# Mutating a minibinder against an (S)-ureidoglycine aminohydrolase cupin domain-containing protein

The target was an (S)-ureidoglycine aminohydrolase cupin domain-containing protein.

Target sequence: MSRYALAALLSFSVMTAVDAHAETIKPIKASRSDLAGAIFNRADAVKKDEGGETSADVATFTSTDNAYQTGVYRSGPSHEEIKGPHGLPYNEFLYFLSGSVKLTSSDGSVMLVKTGEAVTLPKGWTGHFDTPGYTKLYVTYNPDDRKK

Starting 76-residue minibinder: NEKARKEAEELLKEYLELIKELIKNIDDDDKAPELKFKAKKVFHKILNIAAKNPELKALGIYVLKVYFKYVGRMPI

Structure prediction before any mutation:
């Protein structure tokens, strides 16, 4: 019966099904203007503006098996804790298109990552980050998310 | 678009199963973050389809509401 609610949310289409040839797999580009911020005007941009927190997220590609995702993300000022025992649930490569973050690992070591720099956060990392705001290009990978 | 609708329905089933599992494990500091991240990826697939297909706008709104209720913003 939960599937009944699913059907109620999807509009029926009266369009005739069209036979299609297998589609060519195409590369997926984020242009210079996209990376400068235009990408966040897409209808699939996920924007949050609640309780003083702002962010925008556009996933540019998510692999069929769910293990791999690329995207562009913008954050206002924030502080976030990433606690054990699990830590970061994915491996993430970040390239900073604007702004900066200060990463403090759980042993107290500090790393500042600025515009034009990249950092990789391995799965399991614990610590916190502080930022006055940033925009990043990101890649995430977690083979444990892989669909069979 | 019938192909898009069918694909979105399959992804929605997957998404809601992940949300059910997340709810069962919401207080599990190991499982909940992994389930949230997995759900985020399926959510973005659905949202992308909905953005390209106006007849699926209501679906896009629904999955977005569920996302902010249970998944929320990833830490980084």
């Amino acid at each position: 019966m939960s599937r009944y609610a699913l059907a109620a949310l999807l509009s029926f289409s009266v369009m005739t099904a069209v036979d299609a040839h297998a589609e060519t797999i195409k590369p997926i580009k984020a242009s210079r203007s996209d990376l400068a911020g235009a990408i966040f005007n897409r209808a699939d941009a996920v924007k949050k503006d609640e309780g003083g927190e702002t962010s925008a997220d556009v996933a540019t590609f998510t692999s069929t098996d769910n293990a791999y995702q690329t995207g562009v993300y913008r954050s206002g000022p924030s502080h976030e804790e990433i606690k054990g025992p699990h830590g970061l649930p994915y491996n993430e490569f970040l390239y900073f298109l604007s702004g900066s973050v200060k990463l403090t690992s759980s042993d107290g070591s500090v790393m500042l990552v600025k515009t034009g720099e990249a950092v990789t956060l391995p799965k399991g990392w614990t610590g916190h980050f502080d930022t006055p705001g940033y925009t990043k290009l990101y890649v995430t990978y977690n083979p444990d998310d892989r669909k069979k | 678009n019938e192909k898009a609708r069918k694909e979105a329905e399959e992804l929605l089933k997957e998404y809601l199963e992940l949300i059910k599992e997340l709810i069962k494990n919401i207080d599990d500091d190991d499982k909940a973050p992994e389930l949230k991240f997995k759900a985020k990826k399926v959510f973005h697939k659905i949202l992308n389809i909905a953005a390209k297909n106006p007849e699926l706008k209501a679906l896009g709104i629904y999955v977005l509401k569920v996302y902010f209720k249970y998944v929320g913003r990833m830490p980084i």

Nothing here was measured: the structures were predicted, and each effect on binding reflects a model's assessment of the interface.

## Lys45Phe

Replacing Lys45 in the binder's second helix with phenylalanine was predicted to impair binding severely. The lysine had rested against target Thr62 and hydrogen-bonded to Asn66 and the backbone of Ser63 and Thr64. The mutant could not be placed reliably on the target. Losing those polar contacts probably outweighed any relief from repulsion by target Lys147. The starting sequence remained the working design.

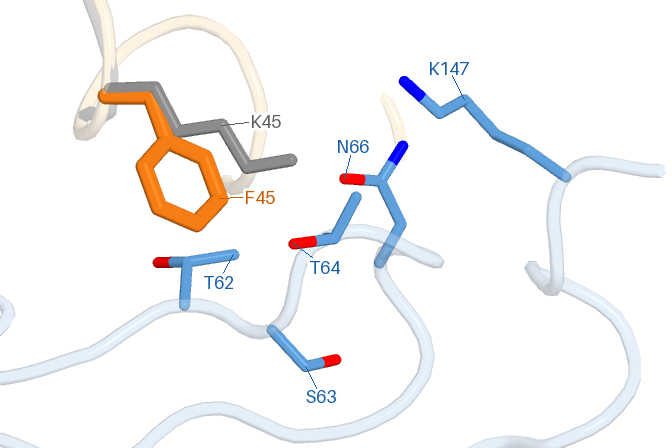
Lys45Phe laid onto the earlier pose near target Thr62, Asn66 and Lys147, with the old side chain gray, the new one orange and target residues blue. Only one of the repeated predictions is pictured each time, with dashes for its possible hydrogen bonds; the text follows the consensus of the predictions, so the two can differ.

## Glu55Gln

Glu55Gln left predicted binding essentially unchanged and was not kept. Neither side chain at this binder loop position made a lasting contact with the target, which may be why removing the charge mattered so little.

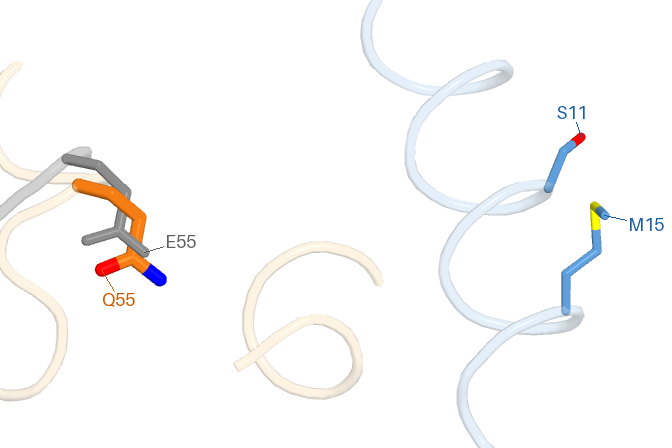
Glu55Gln, shown with target Ser11 and Met15.

## Phe43Leu

The calculation favored Phe43Leu, in helix 2, and this mutant became the working design. Leucine lay against target Val46, as phenylalanine had, and binder Leu64 now reached that valine too. Farther away, binder Asp30 gained a hydrogen bond to the backbone of target His86. The smaller side chain may have let helices 2 and 3 close more snugly around Val46.

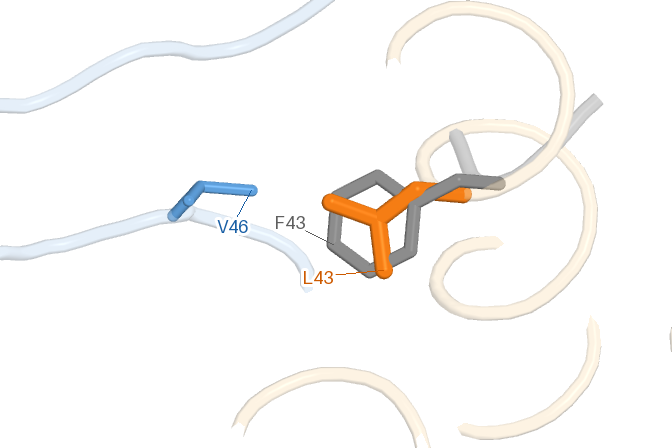
Phe43Leu beside target Val46.

## Phe37Tyr

Phe37Tyr, also in helix 2, made no appreciable difference to predicted binding, so phenylalanine stayed. Tyrosine preserved the packing against target Tyr90 and Thr140, reached Asp145 and added a hydrogen bond to Thr140. Meanwhile, binder Glu14 lost its hydrogen bond to target Asn66 and its packing against Lys147. The gains and losses may have cancelled, or the new bond may only have repaid the cost of taking a hydroxyl out of water.

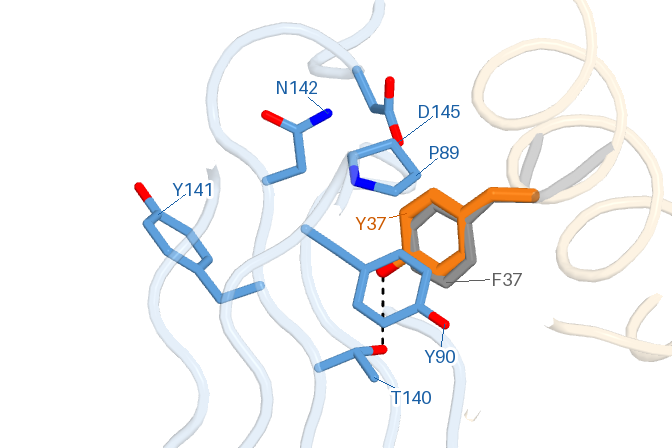
Phe37Tyr among target Tyr90, Thr140 and Asp145.

## Glu34Ile

Isoleucine in place of Glu34 was predicted to weaken binding and was dropped. This helix 2 glutamate had sat near the like charge of target Asp145, whereas isoleucine only grazed Asp145 and Pro89. Binder Glu14 also lost its hydrogen bond to target Asn66. Removing a repulsion would ordinarily help, so the contacts did not readily explain the result.

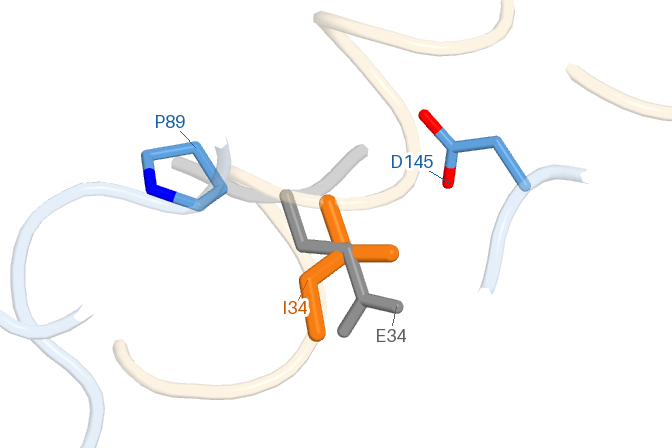
Glu34Ile near target Pro89 and Asp145.

## His44Phe

His44Phe was strongly disfavored by the calculation, and histidine was retained. From helix 2, both rings covered target Val46, Asp57, Val58 and Ala59, but the neighboring contacts suffered. Binder Lys40 and Asn48 lost their hydrogen bonds to target Gln69 and Asp44, respectively, and binder Leu43 came away from Val46. A slightly larger, wholly nonpolar ring apparently fitted this partly acidic patch poorly.

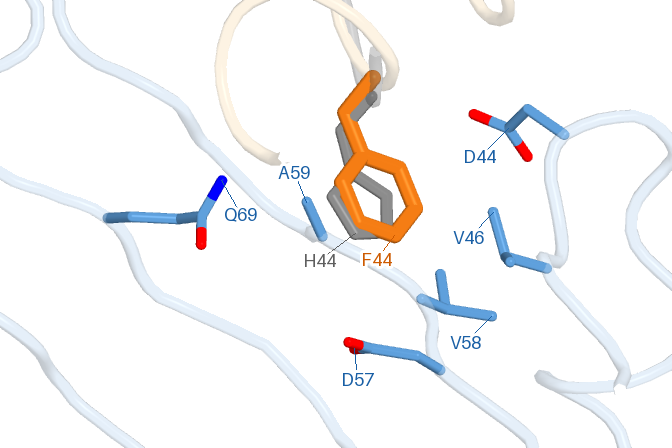
His44Phe with target Val46, Asp57, Val58 and Ala59.

## Ala51Asn

A large loss of binding was predicted for Ala51Asn, which was discarded. The alanine, late in helix 2, had touched target Ala43, and the mutant gave no dependable binding arrangement. A spot suited to a methyl group may have had neither room nor hydrogen-bonding partners for an amide.

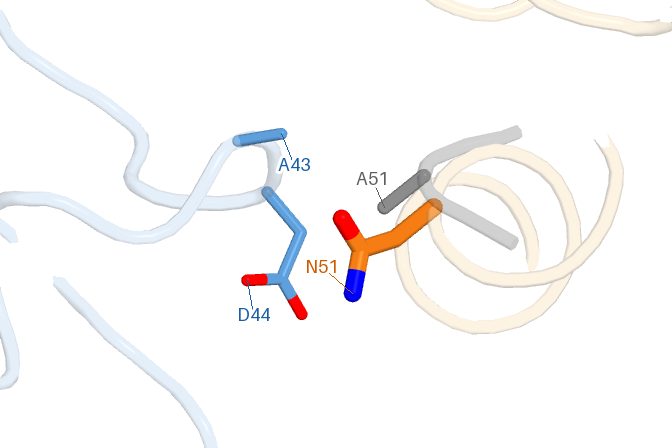
Ala51Asn next to target Ala43 and Asp44.

## Asp30Ser+Lys40Arg

Together, the helix 2 mutations Asp30Ser+Lys40Arg were predicted to impair binding, and neither was kept. Arginine reproduced the lysine's salt bridge to target Asp57 and hydrogen bonds to Gln69 and Tyr138. Serine still touched target His86 but lacked the aspartate's hydrogen bonds to it and the contact with Pro85. The binder also shifted, bringing its Glu34 to target Lys123, Asn142 and Asp144. A looser hold on the His86 loop was a plausible cause, although neither mutation was tested alone.

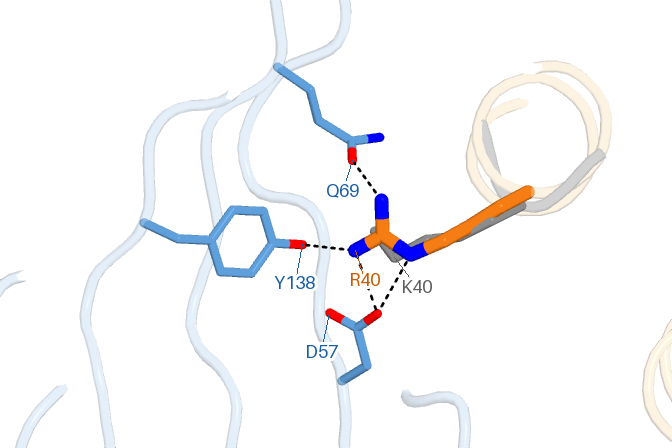
Lys40Arg with target Asp57, Gln69 and Tyr138.

## Lys3Glu

The calculation was indifferent to Lys3Glu, and the working design stood. Near the start of helix 1, lysine had only brushed target Glu23, and glutamate did no more with Asp19. The position seemed too peripheral for a charge reversal to matter.

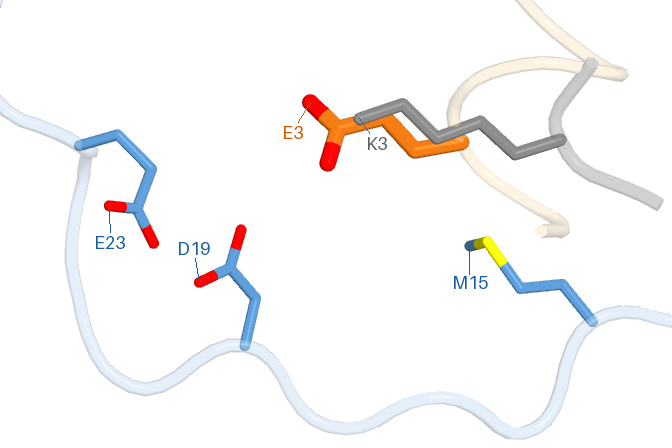
Lys3Glu, shown with target Met15, Asp19 and Glu23.

## Pro75Arg+Ile76His

Changing the binder's tail with Pro75Arg+Ile76His was predicted to weaken binding greatly, so the pair was rejected. Arg75 formed a salt bridge with target Glu80, whereas proline had lightly touched Tyr90. However, Ile76 had nestled against target Phe129 and made backbone hydrogen bonds to Tyr90 and Lys136, and His76 held no persistent contact. Loss of this hydrophobic anchor probably outweighed the new charge pair, though removing the rigid proline could also have loosened the tail.

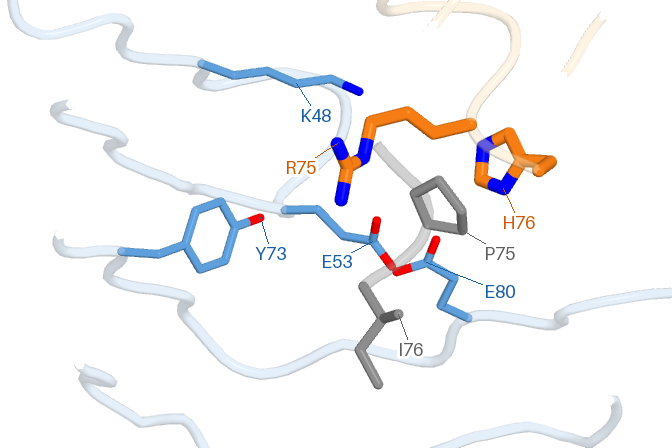
Pro75Arg+Ile76His, with the old binder laid onto the new pose, near target Lys48, Glu53, Tyr73 and Glu80.

## Glu34Leu+His44Trp

The calculation heavily disfavored Glu34Leu+His44Trp, both in helix 2, and the mutant was set aside. Its position on the target was too uncertain for new contacts to be read. Tryptophan may have been too bulky for the histidine's site over target Val46 and Asp57 through Ala59. A hydrophobic replacement for binder Glu34 had already been disfavored alone, so both mutations could have contributed.

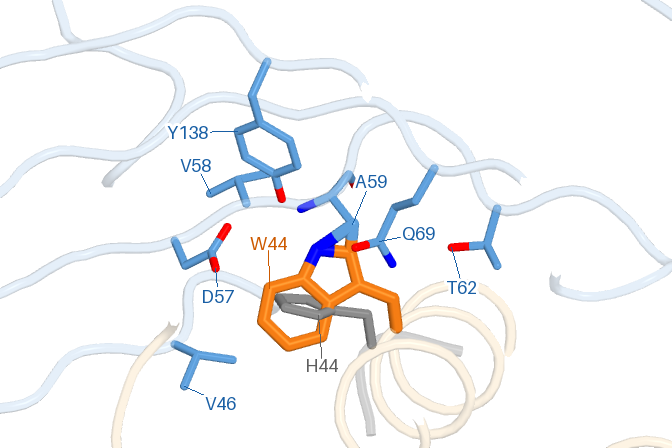
His44Trp among target Val46, Asp57, Ala59 and Gln69.

## Glu14Gln+Asp30Val

Glu14Gln+Asp30Val was predicted to impair binding and went no further. In helix 1, Gln14 made a hydrogen bond to target Lys147 in place of the glutamate's salt bridge and lost the bond to Asn66. In helix 2, Val30 leaned on target His86 without the aspartate's hydrogen bonds. This echoed the serine mutant and suggested that the Asp30 carboxylate was useful, but again its effect was not isolated.

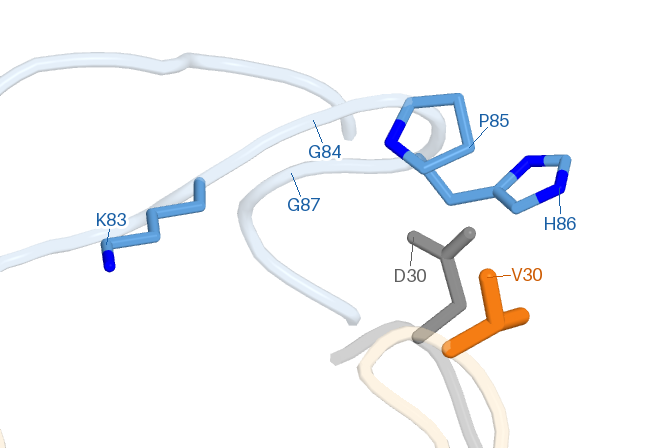
Asp30Val beside the target loop from Lys83 to Gly87.

## Pro33Leu

Pro33Leu was predicted to strengthen binding and joined Phe43Leu in the working design. Proline had scarcely reached target Pro89, while leucine settled against it. Binder Met74 also gained a backbone hydrogen bond to target Tyr73, although binder Glu14 and Lys41 gave up some contacts. The longer hydrophobic side chain probably filled space beside the target loop, and restoring a backbone NH may have steadied helix 2.

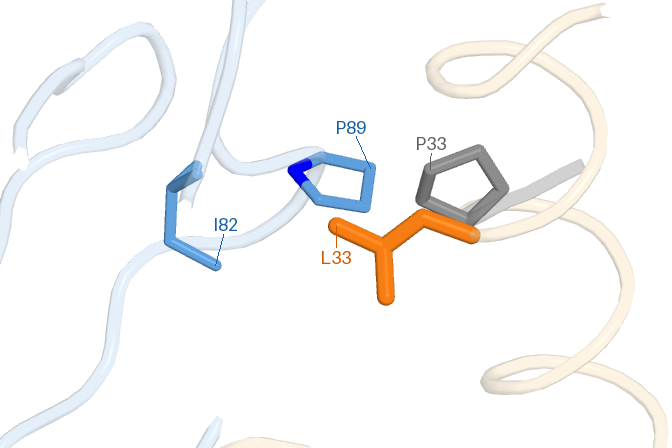
Pro33Leu with target Ile82 and Pro89.

## Glu34Asp

Shortening Glu34 to aspartate had little effect on predicted binding and was not adopted. Both acids touched target Pro89, and aspartate also lay near the negative charge of Asp145. New salt bridges from binder Lys38 to target Asp145 and binder Arg73 to target Glu53 brought no net benefit. Taken with the isoleucine result, this suggested that acidic or polar character mattered more here than length.

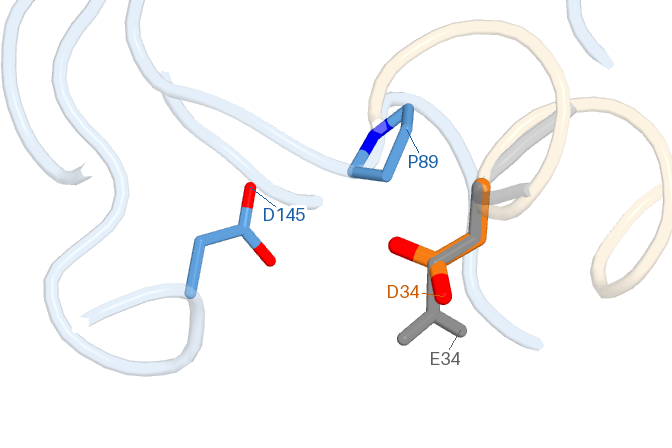
Glu34Asp near target Pro89 and Asp145.

## Phe68Thr

In helix 3, Phe68Thr was disfavored by the calculation and was not carried forward. The phenyl ring had stretched across target Val46, Lys47 and Lys48, while threonine made only glancing contact with Lys47. Lysines have long hydrocarbon stems, so this strand probably offered a broad nonpolar surface that a short side chain could not cover.

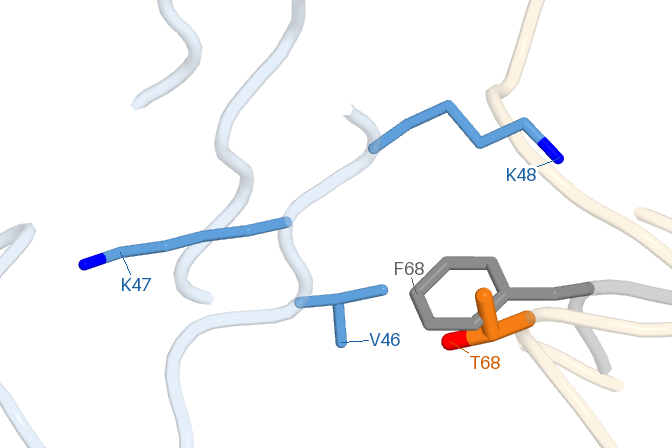
Phe68Thr alongside target Val46, Lys47 and Lys48.

## Glu14Tyr+Phe68Asp

Weaker binding was predicted for Glu14Tyr+Phe68Asp, leaving the working design unchanged. Tyr14 lay against target Lys147 but could not keep the salt bridge. Asp68 made the opposite trade, pairing with target Lys48 while giving up the ring's packing along the strand. As with threonine, lost coverage at position 68 was a likely cost, though the change at position 14 may have shared the blame.

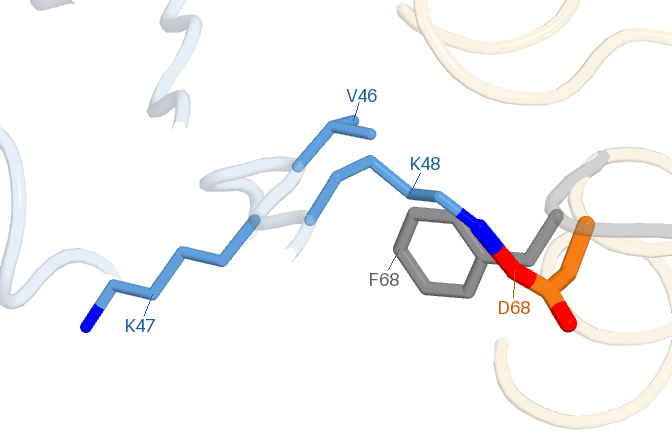
Phe68Asp alongside target Val46, Lys47 and Lys48.

## Glu2Pro+His44Tyr

Glu2Pro+His44Tyr was predicted to impair binding sharply and was rejected. No trustworthy model of the complex emerged. Glu2, at the start of helix 1, had made no stable target contact, whereas His44 sat in the middle of the interface. Tyrosine was therefore the likelier cause, in line with the other large rings tried there, although an effect of proline could not be excluded.

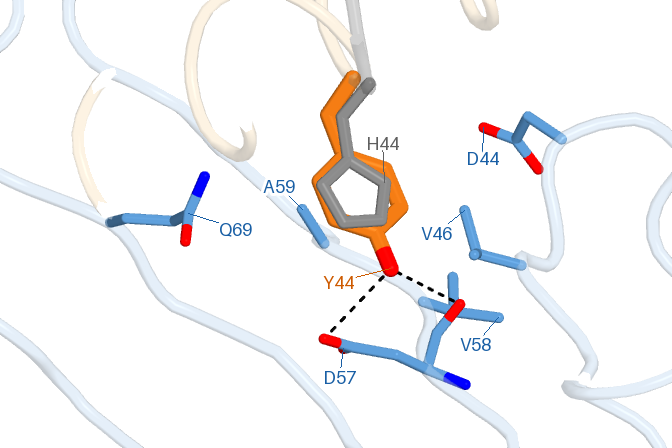
His44Tyr with target Val46, Asp57, Val58 and Ala59.

## Ile26Lys+Asn48Gln

Ile26Lys+Asn48Gln was predicted to improve binding, and both mutations entered the working design. Loop position 26 had no lasting contact with the target before or after. In helix 2, Asn48 had hydrogen-bonded to target Asp44, and the longer glutamine lay against that residue while bonding to the backbone of Ala59. Binder Met74 also gained packing against target Tyr90. The glutamine's extra reach offered the more visible explanation, but no mutant separated it from Lys26.

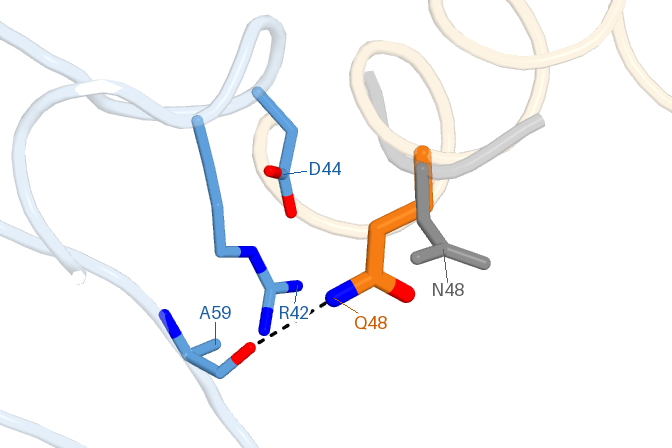
Asn48Gln among target Arg42, Asp44 and Ala59.

## Phe37Met

The calculation disfavored Phe37Met, so helix 2 kept its phenylalanine. Methionine touched the same target residues, Tyr90 and Thr140, but binder Met74 lost its contact with Tyr90. Since tyrosine had been tolerated here, a flat, rigid ring may have supported this patch better than a flexible chain.

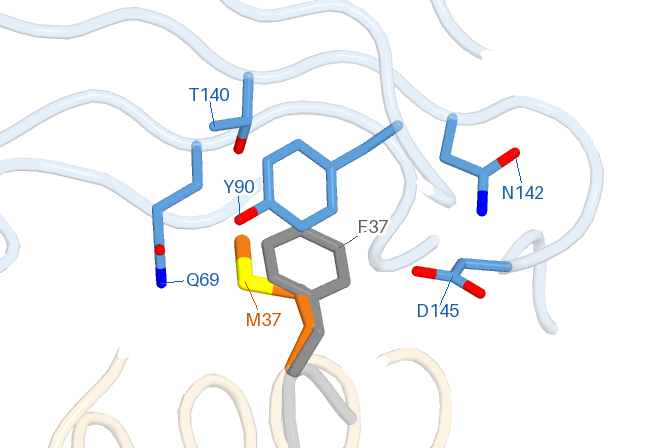
Phe37Met near target Tyr90, Thr140 and Asn142.

## The final design

The best design overall carried Ile26Lys+Pro33Leu+Phe43Leu+Asn48Gln. It was strongly favored over the start by the calculation, and its interface was predicted with confidence.

Final sequence: NEKARKEAEELLKEYLELIKELIKNKDDDDKALELKFKAKKVLHKILQIAAKNPELKALGIYVLKVYFKYVGRMPI

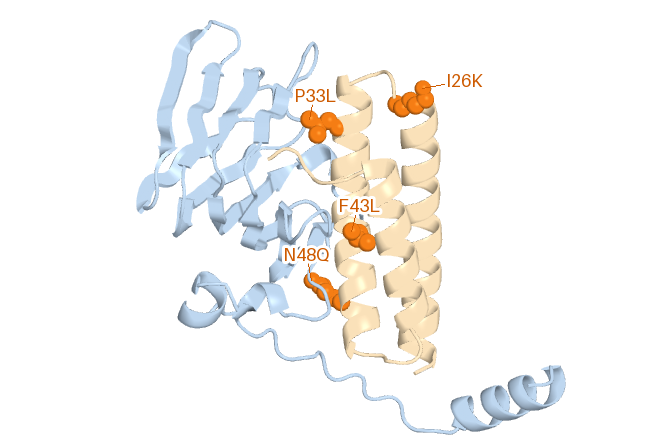
The whole final complex, with the target pale blue, the binder pale orange and the side chains that differ from the start as orange spheres.

## What this target wants from a binder

The predictions favored an interface carried by the binder's second helix, with support from helix 3 and the tail. For packing, they preferred leucine at binder position 33 against target Ile82 and Pro89, an aromatic ring at 37 against Tyr90 and Thr140, leucine at 43 against Val46, and phenylalanine at 68 along Val46 to Lys48. The favored tail kept Pro75 and Ile76, with the isoleucine among target Leu94, Leu121 and Phe129.

Among the binder's polar residues, His44 and Lys45 had the clearest support, and position 34 accepted either acid. Evidence from paired mutations also pointed, less firmly, to Asp30 at the target's His86 loop, Glu14 opposite target Lys147, and Gln48 reaching the backbone of target Ala59.

The calculations argued most strongly against larger rings at binder position 44, phenylalanine at 45, asparagine in place of the small Ala51, and a polar replacement for the last two residues. They also disfavored isoleucine at 34, methionine at 37 and short side chains at 68. A new salt bridge did not make up for lost hydrophobic packing in the mutants that made that exchange.